# Substitutions at an antibody interface with ADP-ribosylation/crystallin J1

A site made mostly of loops poses a mixed chemical problem: exposed backbone groups, charged side chains and scattered nonpolar surfaces must all be accommodated together. Such a site, on ADP-ribosylation/crystallin J1 from Herpetosiphon (possibly a single domain of the protein), was the target of an antibody Fv. All structures and effects on binding described here were a model's predictions, not measurements.

Target sequence: MNNNTPASSQICPICNQPVQPMPRYPRYVCVDCRALAVDQHGRQVEFFNTGFLGTGCAGSYRDDQSDYPSDQCWINGQRCTAREARFGGIVIEVAAHE

Starting design: VH: QVQLVQSGAEVKKPGASVKVSCKASGFTFTDTIIHWVRQAPGQRLEWMGWINPKVGVTIYDAKFQGRVTITRDTSASTAYMELSSLRSEDTAVYYCARRELKEVEPDVWGQGTLVTVSS VL: DIVMTQSPDSLAVSLGERATINCKSSQSLFLDVDQKDGLAWYQQKPGQPPKLLIYWASTRESGVPDRFSGSGSGTDFTLTISSLQAEDVAVYYCKQSELYSTFGGGTKVEIK

Numbering is sequential along each chain rather than by an antibody scheme. Binder residues are labelled heavy or light, and unlabelled residues belong to the target. Each trial was compared with the parent sequence, the best design up to that point.

## Heavy V57Q and heavy R99W

Heavy V57 rested against target L36, and heavy R99 hydrogen-bonded to the H41 backbone. Replacing them with glutamine and tryptophan was predicted to hurt binding. The glutamine bonded to the L36 and N76 backbones, while the tryptophan lay across H41, G42 and R43 without the old bond. The added surface may not have repaid that polar loss.

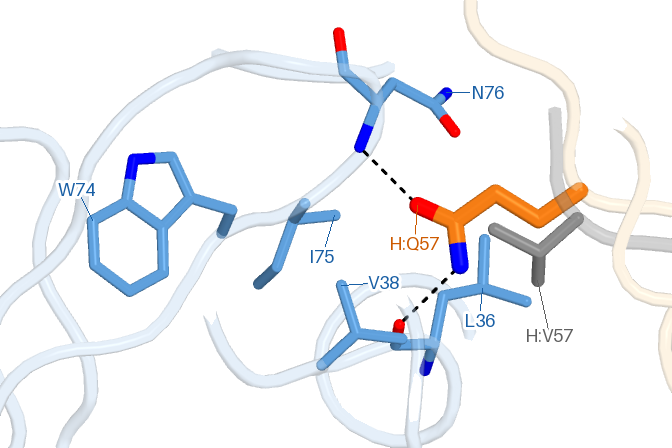
Heavy V57Q near L36 and N76, with the old side chain gray, the new one orange and target residues blue. Each close-up shows one of several predicted models, with close polar atoms joined by dashes; the text goes by what most predictions agree on, which may be fewer bonds.

## Heavy I33V and heavy V55R

Heavy I33 contacted target G42, and heavy V55 contacted Q44. With valine and arginine in their places, modelled binding was far worse. The complex could not be placed reliably, leaving no contacts to explain the loss.

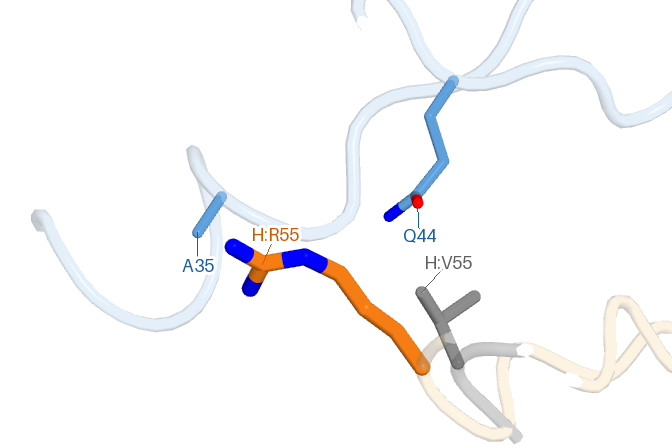
Heavy V55R near target A35 and Q44.

## Heavy R99Q and light E98D

Heavy R99, bonded to the target H41 backbone, became glutamine, and light E98, which only grazed Q40, became aspartate. Predicted binding improved. The glutamine preserved the backbone bond and the aspartate gained a hydrogen bond to Q40. The shorter acid may have positioned its carboxylate better, although neither substitution was isolated. Both entered the parent sequence.

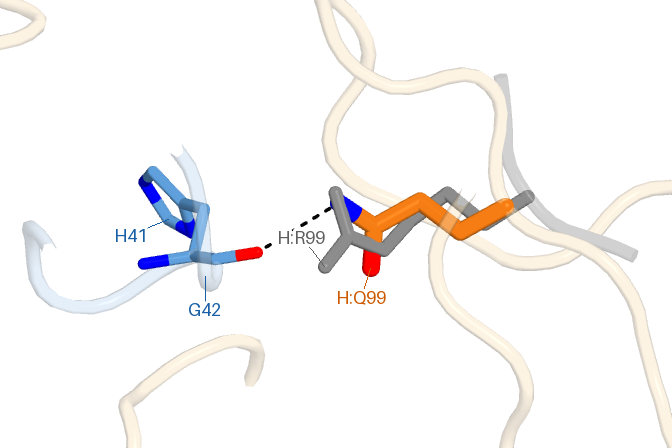
Heavy R99Q beside target H41 and G42.

## Heavy K102E and light Y100V

Heavy K102 formed a salt bridge with target D64 while lying against the like-charged R43, and light Y100 bonded to the G77 backbone. Substituting glutamate and valine was a large predicted setback. The glutamate placed negative charge near D64, the valine made no lasting contact, and light L99 lost its backbone bond to Q40. Repulsion and lost bonds probably both contributed.

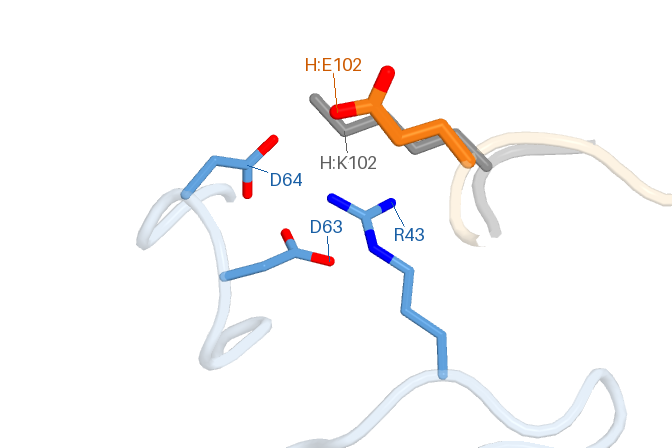
Heavy K102E near target R43, D63 and D64.

## Heavy V57I and light L99W

Heavy V57 touched target L36, while light L99 nestled against Q40 and W74 and shared a backbone-to-backbone hydrogen bond with Q40. The isoleucine and tryptophan variant was predicted to bind much less tightly than the parent sequence. Isoleucine retained L36. Tryptophan additionally reached V38 and G77 but lost the bond, suggesting that its bulk displaced the loop.

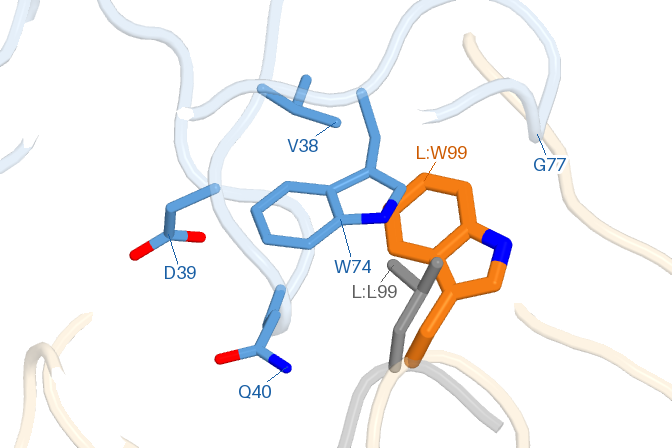
Light L99W among target V38, Q40, W74 and G77.

## Heavy L101H and light D98E

Heavy L101, lying against target R43, became histidine, and light D98, bonded to Q40, reverted to glutamate. The computed result was worse. Histidine left R43 and hydrogen-bonded to D63, while both light E98 and light L99 lacked the former bonds to Q40. A looser hold on Q40 plausibly outweighed the gains.

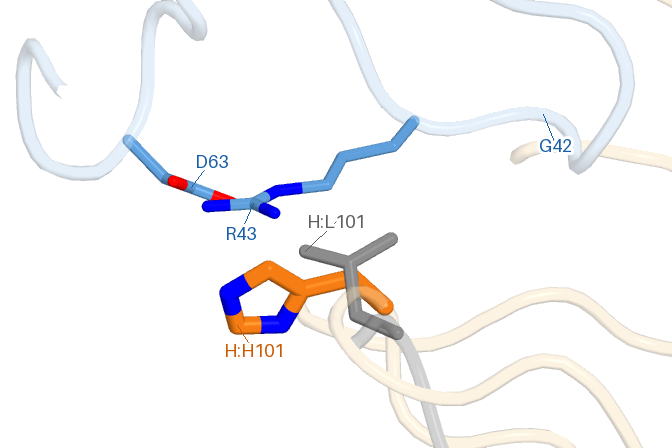
Heavy L101H near target R43 and D63.

## Heavy L101I and light V33G

Heavy L101 contacted target R43, and light V33 contacted Y68 and P69. Changing them to isoleucine and glycine appeared neutral in the model. Isoleucine kept R43, glycine made no persistent contact, and light L99 gained G77. The Y68 and P69 patch may therefore have contributed little, unless the changes offset each other.

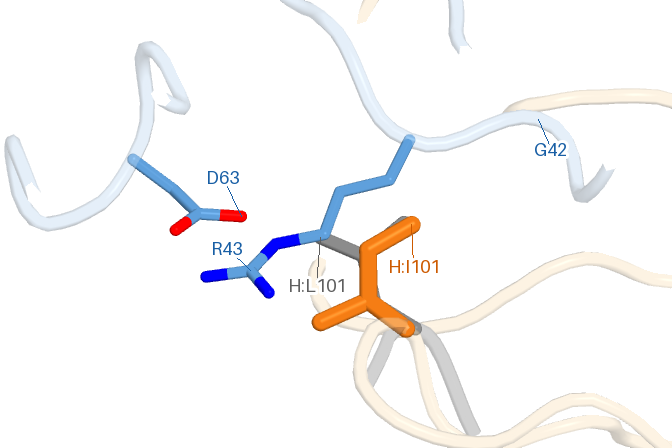
Heavy L101I beside target R43.

## Heavy L101A and heavy K102N

Both old residues lay against target R43, and the lysine also paired with D64. With alanine and asparagine, predicted binding was weaker. Alanine scarcely reached R43, and asparagine touched it but offered no salt bridge. Light L99 and light Y100 also lost their bonds to Q40 and G77, so the whole Fv may have shifted.

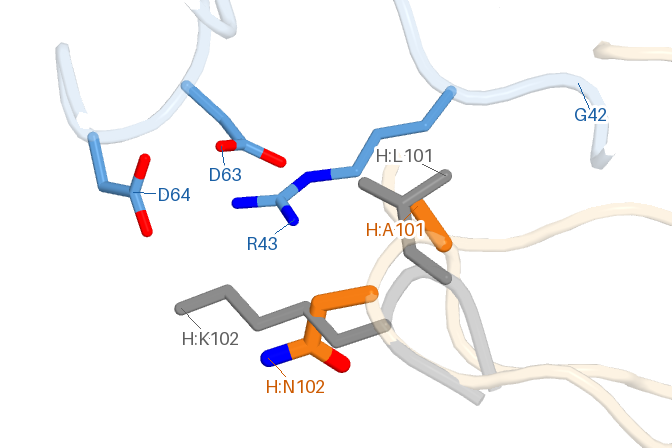
Heavy L101A and heavy K102N near target R43, D63 and D64.

## Heavy V55H and light S97M

Heavy V55, against target Q44, became histidine, and light S97, at the margin of H41, became methionine. Modelled binding was severely impaired. Yet histidine bonded to Q44 and reached L36, while methionine remained marginal. The contacts did not explain the result.

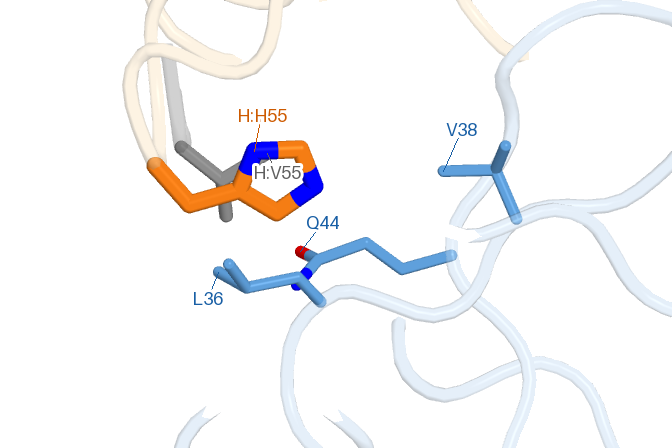
Heavy V55H near target L36 and Q44.

## Light L31E and light L99G

Light L31 only brushed target Q40 and H41, whereas light L99 engaged Q40 and W74. Introducing glutamate and glycine, respectively, was a predicted setback. Glutamate hydrogen-bonded to Q40 and H41, although light D34 lost its H41 bond. Glycine kept the backbone bond to Q40 but surrendered the leucine's packing, a plausible source of the loss.

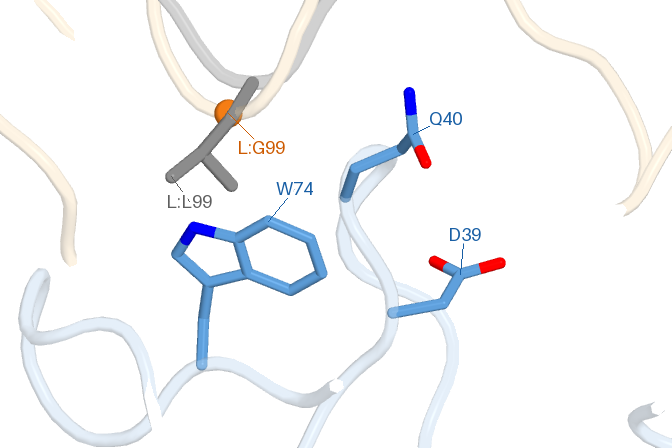
Light L99G near target Q40 and W74.

## Heavy E103Y and light L99F

Heavy E103, hardly in contact with target H41, became tyrosine, and light L99, against Q40 and W74, became phenylalanine. The variant was expected to bind less tightly. Tyrosine found no stable partner. Phenylalanine reached G77, but its backbone bond to Q40 and the bond from light Y100 to G77 were lost, perhaps through crowding.

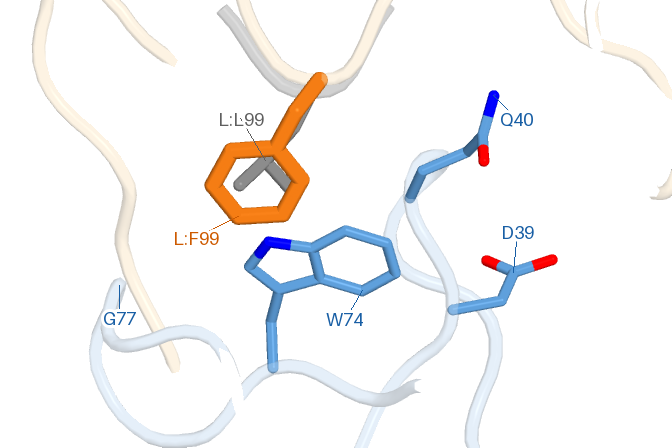
Light L99F among target Q40, W74 and G77.

## Heavy K54L and light L99V

Heavy K54 skimmed target Q44, and light L99 held Q40 and W74. The leucine and valine variant was computed to be equivalent to the parent sequence. Heavy L54 stayed peripheral, and heavy I59 gained W74. Valine kept the packing without the backbone bond, suggesting that this bond was dispensable when a compact aliphatic group remained.

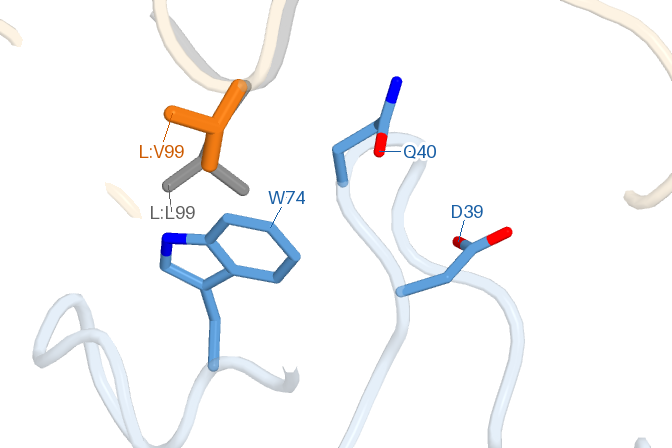
Light L99V beside target Q40 and W74.

## Heavy N52D and light L99Y

Heavy N52 bonded to the target G42 backbone, and light L99 to that of Q40. Substituting aspartate and tyrosine seemed, in the model, to hurt binding greatly. No dependable arrangement of the complex emerged. Loss of the asparagine's hydrogen-bond donor and the tyrosine's bulk were both possible causes.

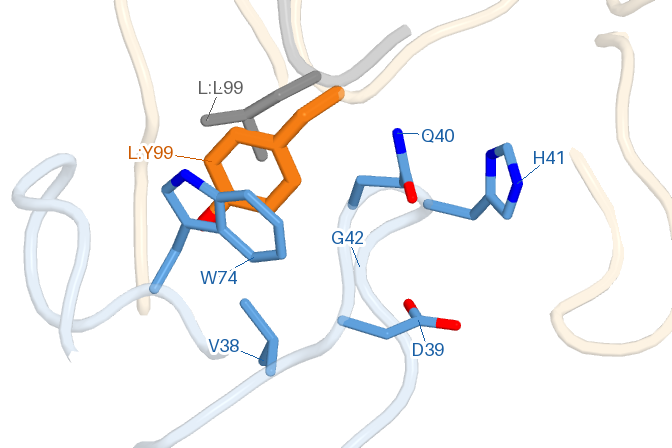
Light L99Y near target Q40 and W74, with the variant laid onto the earlier design's pose.

## Light L31E and light D34H

Light L31, at the edge of target Q40 and H41, became glutamate, and light D34, bonded to H41, became histidine. The variant was predicted to bind better than the parent sequence. Glutamate contacted and hydrogen-bonded to both Q40 and H41, histidine merely grazed H41 and Y61, and the light S97 backbone gained a bond to H41. Glutamate apparently took over the aspartate's role, and removing that nearby acid may have eased repulsion. Both substitutions were carried forward.

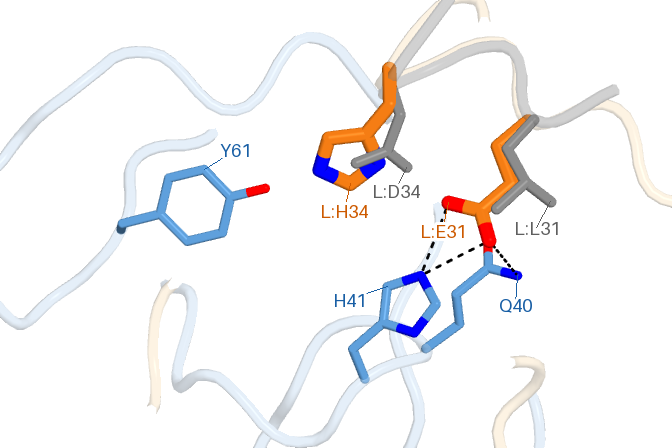
Light L31E and light D34H near target Q40, H41 and Y61.

## Heavy V55I and heavy K102N

Heavy V55 touched target Q44, and heavy K102 contacted R43 and D64. With isoleucine and asparagine, predicted binding was essentially unchanged. Isoleucine added L36, while asparagine lost the salt bridge and most contact with R43. Either the new packing compensated, or the lysine's attraction to D64 had been partly cancelled by R43.

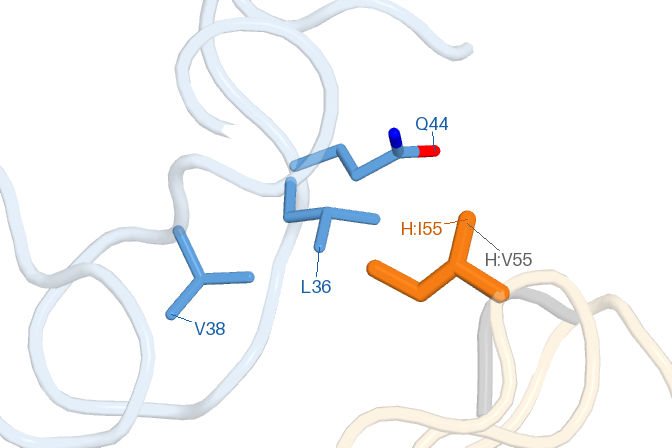
Heavy V55I near target L36 and Q44.

## Light E31S and light L99Y

Light E31, bonded to target Q40 and H41, became serine, and light L99, against Q40 and W74, became tyrosine. The model indicated a setback. Serine was apparently too short to keep either bond. Tyrosine bonded to the G77 backbone but lost the backbone pairing with Q40, so a weakened hold on Q40 was the likely cost.

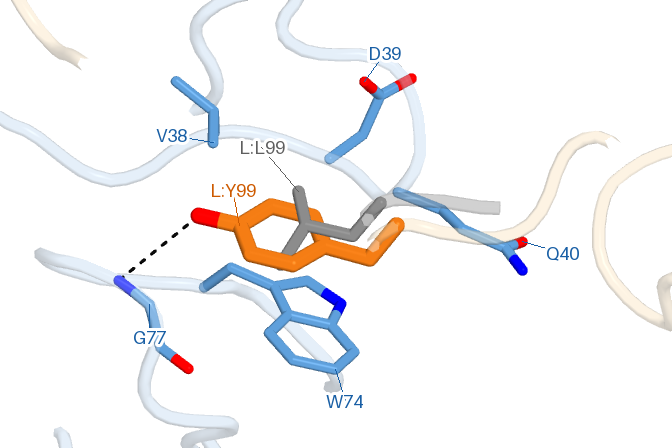
Light L99Y among target Q40, W74 and G77.

## Heavy K102R and heavy V104S

Heavy K102 paired with target D64 beside R43, and heavy V104 rested on H41. The arginine and serine variant was predicted to bind about as tightly as the parent sequence. Arginine formed salt bridges with both D63 and D64 but remained near R43, and serine still contacted H41. The extra ion pair may have been too exposed to matter.

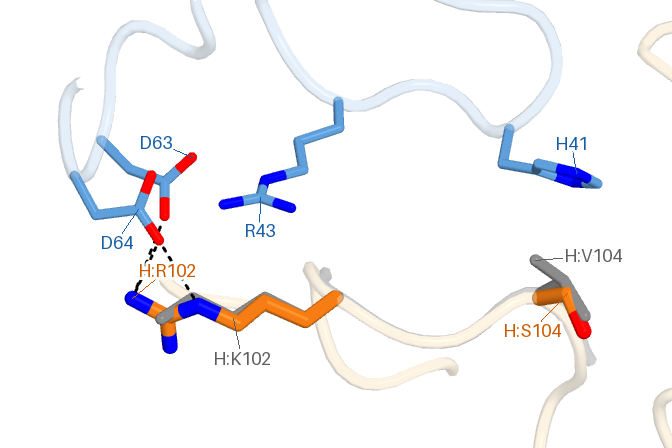
Heavy K102R and heavy V104S near target H41, R43, D63 and D64.

## Light V33M and light L99Q

Light V33, against target Y68 and P69, became methionine, and light L99, against Q40 and W74, became glutamine. Computed binding was worse. Methionine kept the same partners, and heavy L101 lost a contact with D63. Glutamine retained the packing and bonded to the D39 and Q40 backbones, but burying an amide beside W74 may have cost more than it returned.

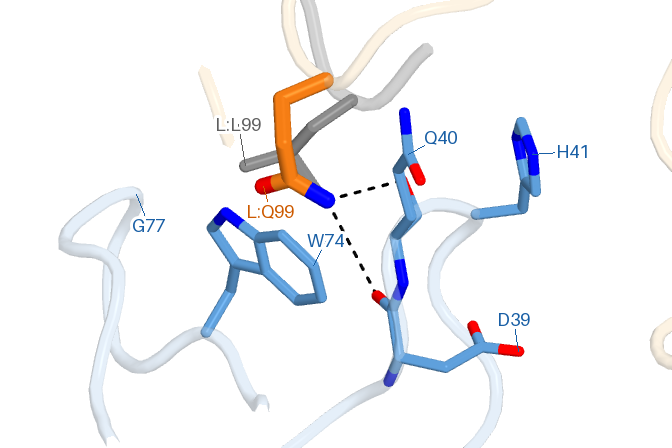
Light L99Q near target D39, Q40 and W74.

## What the target wanted from a binder

The best design carried heavy R99Q with light L31E, D34H and E98D. It had a confidently modelled interface and was predicted to bind far better than the starting design.

Final sequence: VH: QVQLVQSGAEVKKPGASVKVSCKASGFTFTDTIIHWVRQAPGQRLEWMGWINPKVGVTIYDAKFQGRVTITRDTSASTAYMELSSLRSEDTAVYYCARQELKEVEPDVWGQGTLVTVSS VL: DIVMTQSPDSLAVSLGERATINCKSSQSLFEDVHQKDGLAWYQQKPGQPPKLLIYWASTRESGVPDRFSGSGSGTDFTLTISSLQAEDVAVYYCKQSDLYSTFGGGTKVEIK

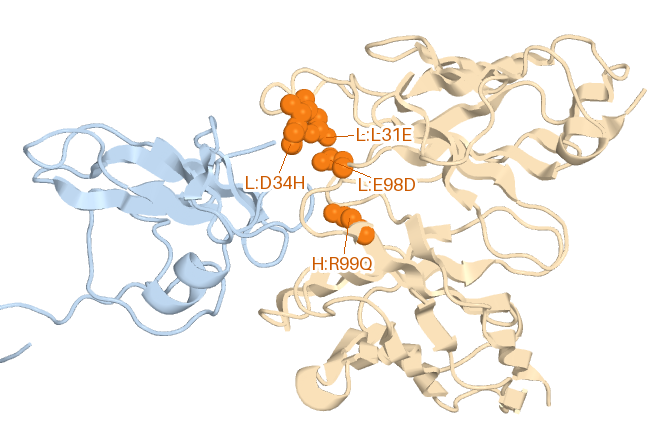
The final complex, with the target pale blue, the binder pale orange and side chains differing from the start as orange spheres.

Because substitutions came in pairs, individual preferences remained inferences. The predictions favored well-placed polar partners for the target's Q40 to G42 loop: carboxylates at light 31 and 98, and amides at heavy 99 and 52 to bond the H41 and G42 backbones. Heavy I33 and heavy W50 covered G42, and light Y100 bonded to G77.

Around this center, the predictions favored compact aliphatic side chains: leucine or valine at light 99 against Q40 and W74, leucine or isoleucine at heavy 101 against R43, and valine or isoleucine at heavy 55 against Q44, with heavy V57 against L36. Heavy 102 accommodated lysine, arginine and, in one pairing, asparagine.

The predictions disfavored variants with an acid facing D64, arginine or histidine at heavy 55, or an aromatic residue, glycine or glutamine at light 99. Additional contacts alone were a poor guide to predicted binding.